# Side-chain replacements in a minibinder against a pyrroline-5-carboxylate reductase domain protein

A proline stood at the heart of this site, where a glycine-rich loop turned into a helix, with several arginines around the edges. It belonged to the target, a pyrroline-5-carboxylate reductase catalytic N-terminal domain-containing protein.

Target sequence: MLGFIGGTGPEGRGLALRFALAGEEIVIGSRSVERGEEAAQKVLERAPGYPVSGSTNEDAAQRSDVLFITVPYTGQRDTLTALRDSLKGKLVVNVVAPLEFVDGSAVAVVVEEGSAAQQCQLLLPESQVVAAFQNLSARDLLRTSQSVDGDVVVCSDHAEAKATVMSMAERIPGVRGVDGGGLANARYVEDMTTLLLNINQIYKAHAMFRITGVEALKAVSEG

Starting 64-residue minibinder: LADLLSPDTRSELSTQYQYAAEDQEDEVTEKAIEKLAEQGVELSPSDIDLDEFFEEIDELMEAE

All structures and effects on binding were predicted by computer, not measured. Each round began from the best design so far, called the parent sequence.

## Round 1: Ala21Gly

Ala21Gly was predicted to weaken binding. In the loop after the binder's first helix, alanine had rested against target Val71 and Pro72, whereas glycine only grazed the surface. The backbone hydrogen bond from binder Ala20 to target Glu11 also disappeared, so losing the methyl group may have loosened the loop.

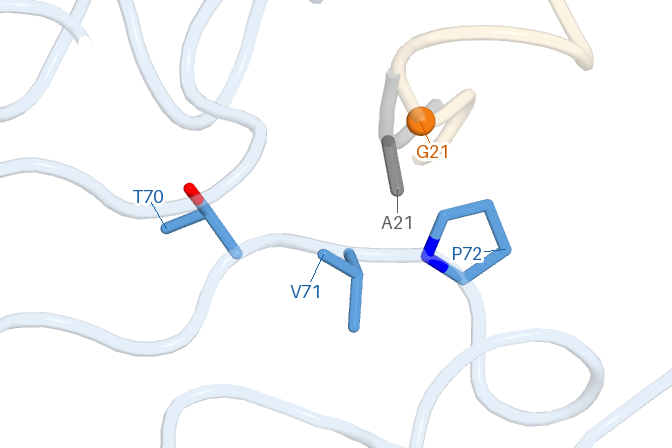
Ala21Gly, with the old side chain in gray, the new residue in orange and target Thr70, Val71 and Pro72 in blue. Here and below, any dashes link polar atoms that lie close in one sampled model; the discussion ignores those that don't recur across predictions.

## Round 2: Ala21Asp

Computed binding went down sharply with Ala21Asp. Aspartate kept target Pro72 but lost Val71, and the backbone bond to target Glu11 vanished again. A carboxylate probably suited this small nonpolar patch poorly, even though binder Glu22 gained a salt bridge to target Arg35.

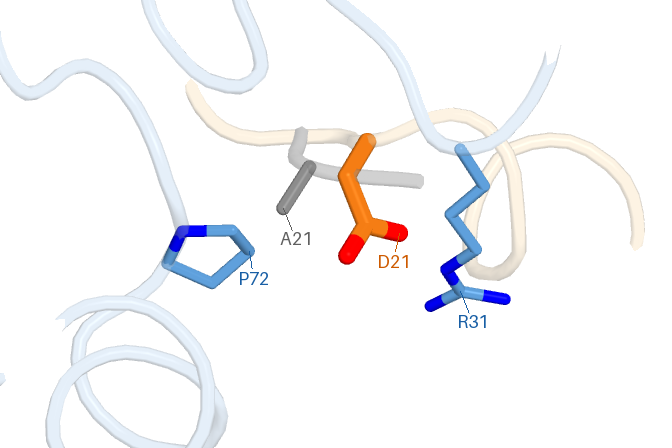
Ala21Asp near target Arg31 and Pro72, with the old binder superimposed on the new pose.

## Round 3: Tyr17Phe+Gln24His

The calculation strongly disfavored Tyr17Phe+Gln24His. Phenylalanine kept the contact with target Pro10 and added Arg139, while histidine stayed against target Pro72. Nearby, binder Tyr19 lost its packing against target Asn135, Leu136 and Ser137. That loss may explain the result, but neither replacement could be blamed individually.

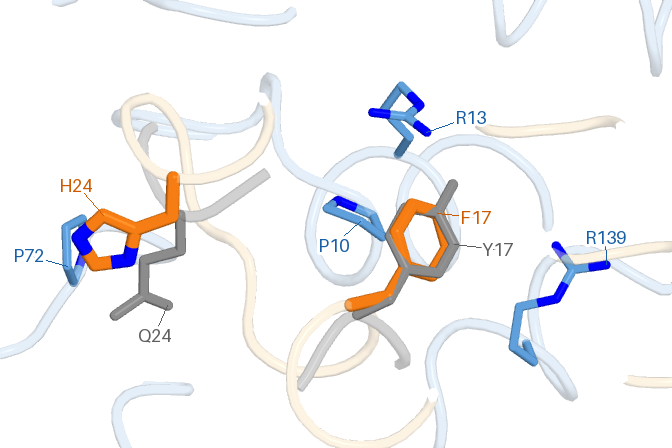
Tyr17Phe+Gln24His with target Pro10, Arg13, Pro72 and Arg139.

## Round 4: Tyr17Ala+Glu25Lys

Predicted affinity was far lower for Tyr17Ala+Glu25Lys, and the binder could not be placed reliably. Both original residues had touched target Pro10, and Glu25 had formed a salt bridge with target Arg13. Removing the ring, putting a positive charge beside the arginine, or both could have been responsible.

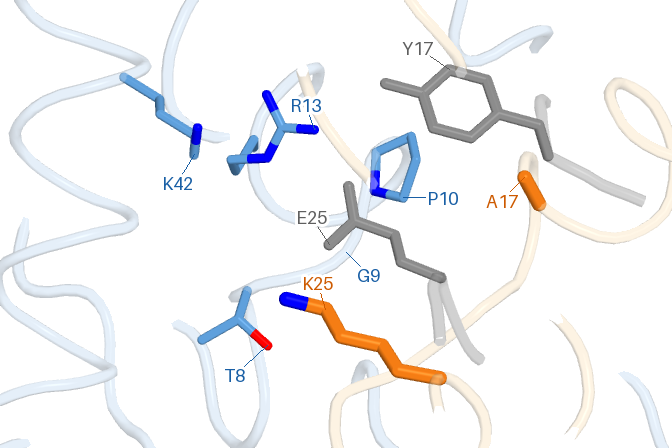
Tyr17Ala+Glu25Lys around target Pro10, Arg13 and Lys42.

## Round 5: Gln18Ser+Lys31Leu

Gln18Ser+Lys31Leu was predicted to improve binding and became the parent sequence. In the first helix, serine kept glutamine's contact with target Ser137 and its backbone hydrogen bond with Ala138, but no longer reached Arg139. Position 31, in the binder's second helix, had no lasting target contact before or after. The contacts did not explain the gain, and neither replacement was tried alone.

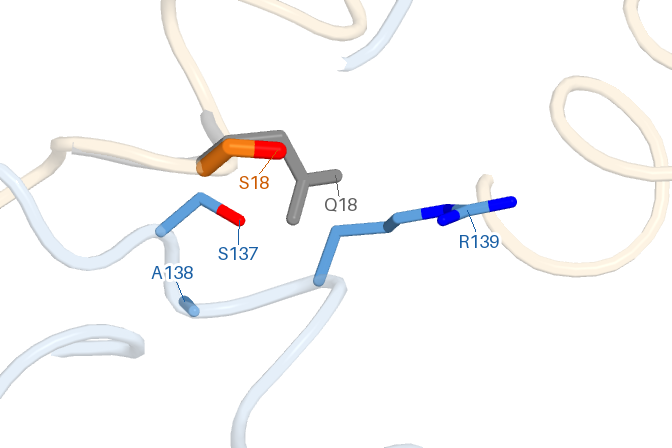
Gln18Ser beside target Ser137, Ala138 and Arg139.

## Round 6: Ser11Ala

Ser11Ala left computed binding about the same and was not kept. Both side chains lay against target Lys204 from the binder's first helix, suggesting that the hydroxyl contributed little.

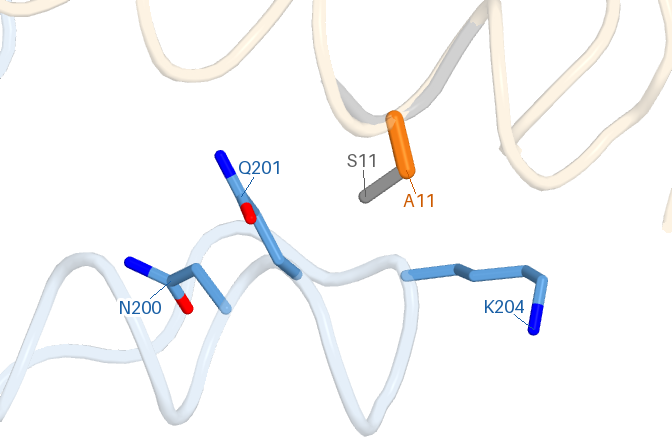
Ser11Ala with target Asn200, Gln201 and Lys204.

## Round 7: Glu12Asp+Glu22Arg

Glu12Asp+Glu22Arg was predicted to impair binding severely, and no trustworthy binding geometry emerged. Binder Glu12 had touched target Gly104. Binder Glu22 had nestled against the glycine-rich loop, hydrogen bonding to target Thr8 and Ser30. A long, positive arginine seemed a poor substitute for a carboxylate there, although its effect was not separated from that of Glu12Asp.

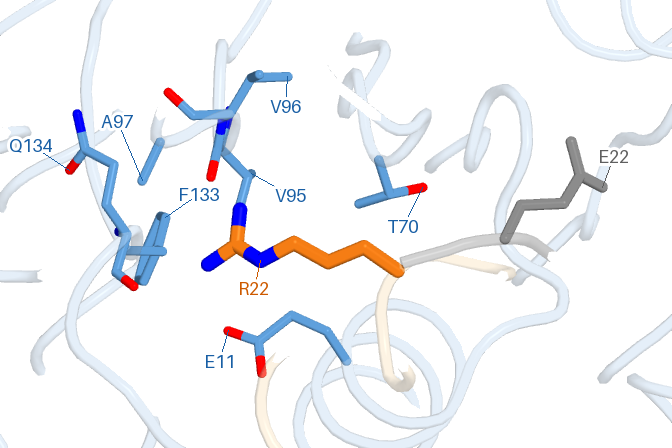
Glu22Arg, overlaid on the earlier design's pose, with target residues including Glu11, Thr70, Val95 and Gln134.

## Round 8: Glu25Leu

With Glu25Leu, predicted affinity was much lower. Leucine in the second helix still met target Pro10 but could not form the salt bridge to Arg13, and binder Ala20 lost its backbone bond to target Glu11. Nonpolar contact alone was apparently insufficient here.

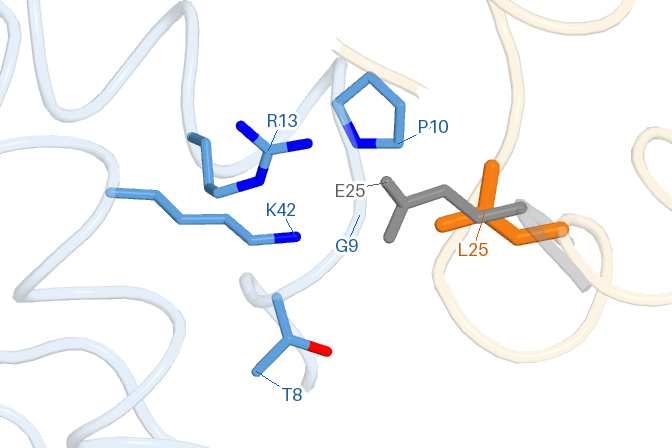
Glu25Leu near target Pro10, Arg13 and Lys42.

## Round 9: Gln24Arg

Gln24Arg was heavily disfavored by the calculation. Glutamine had leaned on target Pro72, while arginine reached Phe101 instead. Elsewhere, binder Ser14 gained a hydrogen bond to target His206, and binder Glu62 lost its salt bridge to target Arg139. These distant changes suggested that the larger side chain altered how the whole binder sat.

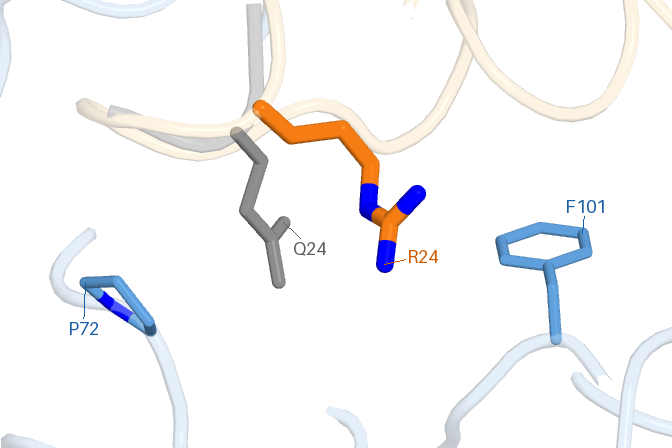
Gln24Arg with target Pro72 and Phe101.

## Round 10: Glu25His

Computed binding fell steeply with Glu25His. Like leucine, histidine retained target Pro10 and gave up the Arg13 salt bridge. Binder Glu22 also stopped packing against target Thr8. The shared result for such different side chains pointed to the negative charge as the important feature of position 25.

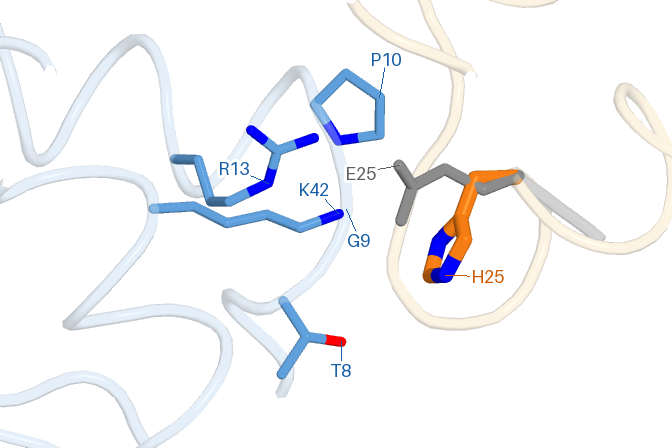
Glu25His near target Pro10, Arg13 and Lys42.

## Round 11: Ser11Asn+Tyr19Gln

Ser11Asn+Tyr19Gln was predicted to weaken binding. Asparagine kept target Lys204 and added a hydrogen bond to the backbone of Gln201. Binder Tyr19, at the end of the first helix, had lain among target Asn135, Leu136, Ser137, Thr193 and Leu197, hydrogen bonding to the Asn135 backbone. Glutamine bonded to the Leu136 backbone instead and packed only against Leu197. Losing the broad ring was a plausible cause, though it was not isolated.

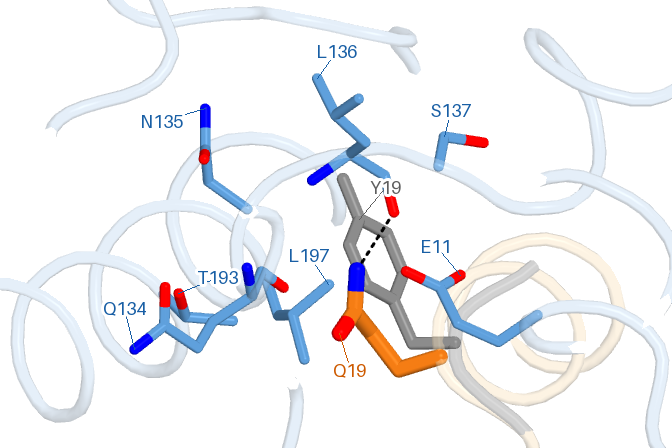
Tyr19Gln among target residues including Asn135, Leu136, Ser137, Thr193 and Leu197.

## Round 12: Asp58Trp

Predicted affinity was higher with Asp58Trp, which joined the parent sequence. In the third helix, aspartate had formed salt bridges with target Arg139 and Arg143. Tryptophan lay against both, while binder Glu55 picked up a salt bridge to Arg143. Arginine offers a flat cationic group and an aliphatic stem, both good partners for an indole ring, and this may have outweighed the lost charge.

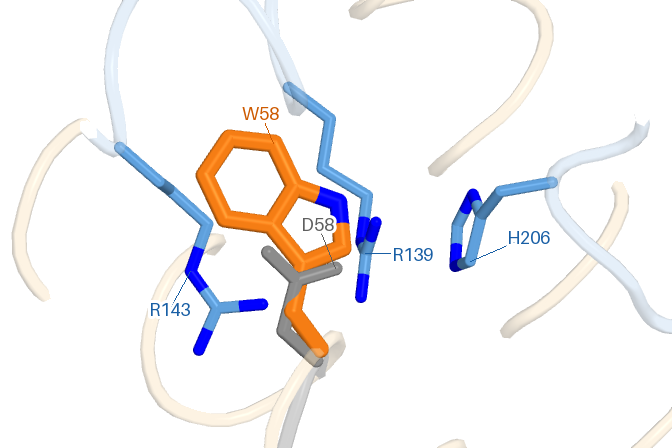
Asp58Trp with target Arg139, Arg143 and His206.

## Round 13: Thr15Val

Thr15Val made no appreciable difference to predicted affinity, so the parent sequence stood. In the first helix, threonine had touched target Leu197 and hydrogen bonded to Gln201. The similarly shaped valine packed against target Phe101, Leu197, Asn200 and Gln201, perhaps an even trade for the hydrogen bond.

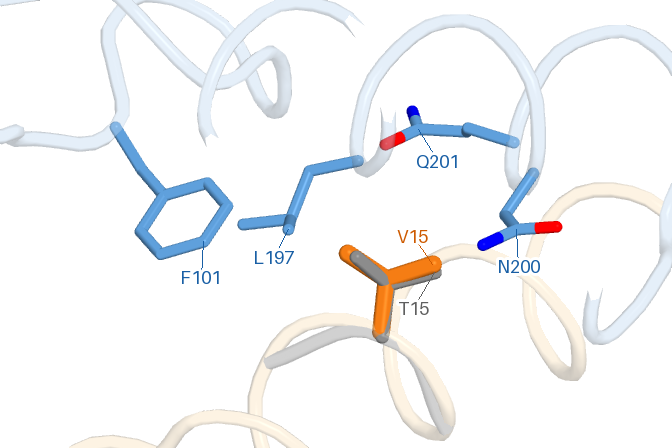
Thr15Val with target Phe101, Leu197, Asn200 and Gln201.

## Round 14: Thr15Val+Glu62Asp

The calculation was essentially indifferent to Thr15Val+Glu62Asp, and neither was carried forward. Valine repeated its earlier contacts. The shorter aspartate in the third helix still formed salt bridges with target Arg139 and Arg143, whose flexible side chains could presumably accommodate either acid.

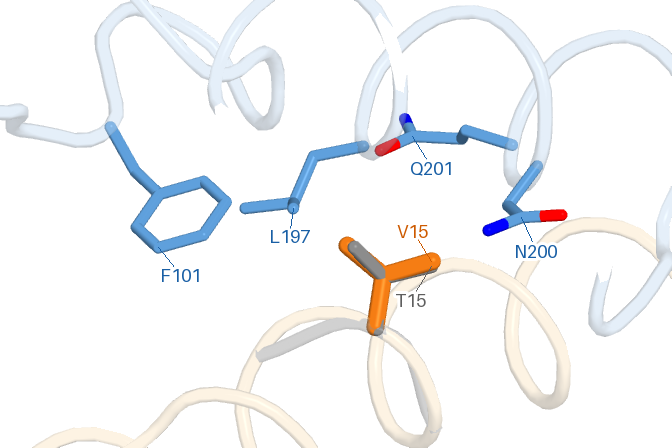
Thr15Val in the paired variant, with target Phe101, Leu197, Asn200 and Gln201.

## Round 15: Ala21Gly+Glu59Asp

Computed binding held roughly steady with Ala21Gly+Glu59Asp, leaving the parent sequence unchanged. Glycine again gave up close packing with target Val71 and Pro72. Aspartate in the third helix formed a salt bridge to target Arg143, where glutamate had made no consistent contact. That might have offset the glycine, but the parent sequence had also changed since round 1.

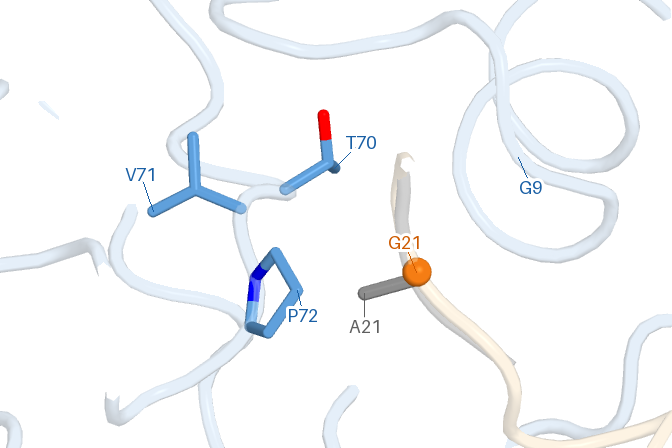
Ala21Gly beside target Gly9, Thr70, Val71 and Pro72.

## Round 16: Tyr19Ala+Glu25Met

Tyr19Ala+Glu25Met was predicted to weaken binding greatly. Alanine lost all of tyrosine's contacts and touched only target Phe101, while neighboring binder Ser18 lost its backbone bond to target Ala138. Methionine kept target Pro10 without the Arg13 salt bridge. Both losses echoed earlier rounds, but their shares could not be separated.

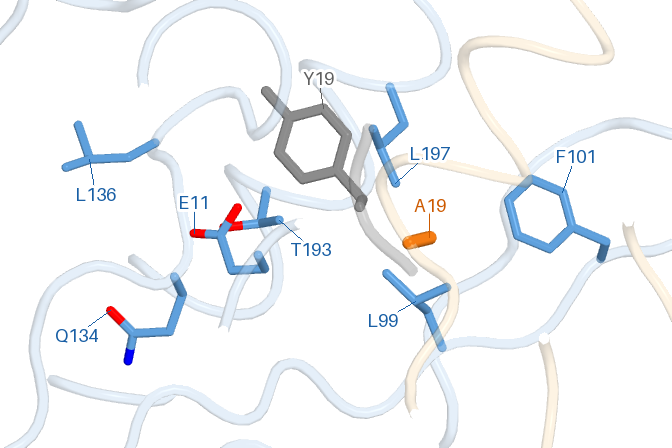
Tyr19Ala with target residues including Phe101, Leu136, Thr193 and Leu197.

## The final design

The best design carried Gln18Ser+Lys31Leu+Asp58Trp. Its predicted affinity was far higher than that of the starting binder, and its interface was modelled with confidence.

Final sequence: LADLLSPDTRSELSTQYSYAAEDQEDEVTELAIEKLAEQGVELSPSDIDLDEFFEEIWELMEAE

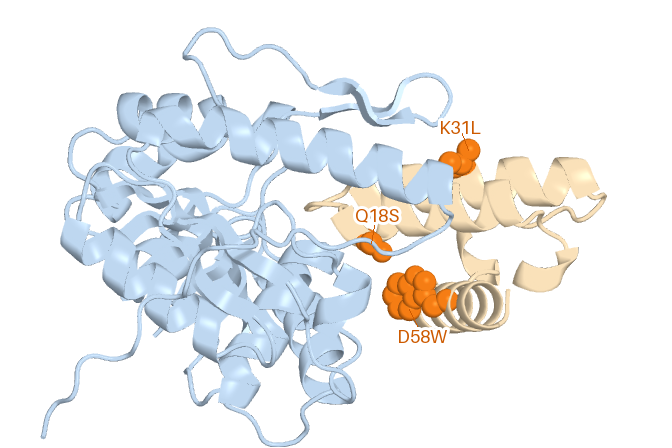
The final complex, with the target in pale blue, the binder in pale orange and the side chains of Gln18Ser+Lys31Leu+Asp58Trp as orange spheres.

## What this target wanted from a binder

The predictions placed much of the interface's weight on binder positions 19 to 25. Most clearly, they favored glutamate at 25, facing target Arg13, over leucine or histidine. They also favored a small nonpolar alanine at 21 and glutamine at 24, both against target Pro72. Paired replacements gave less direct support for a broad tyrosine ring at 19 and a hydrogen-bonding acid at 22.

Beside target Arg139 and Arg143, the predictions favored tryptophan over aspartate at binder position 58, with nearby acids supplying the salt bridges. Serine at 18 and leucine at 31 were favored as a pair. Alanine at 11 and valine at 15 were tolerated, as was aspartate at 62 alongside that valine.

The changes to avoid, according to the predictions, were an acid at 21, arginine at 24, loss of the negative charge at 25 and, less certainly, a charge reversal at 22 or removal of the ring at 19.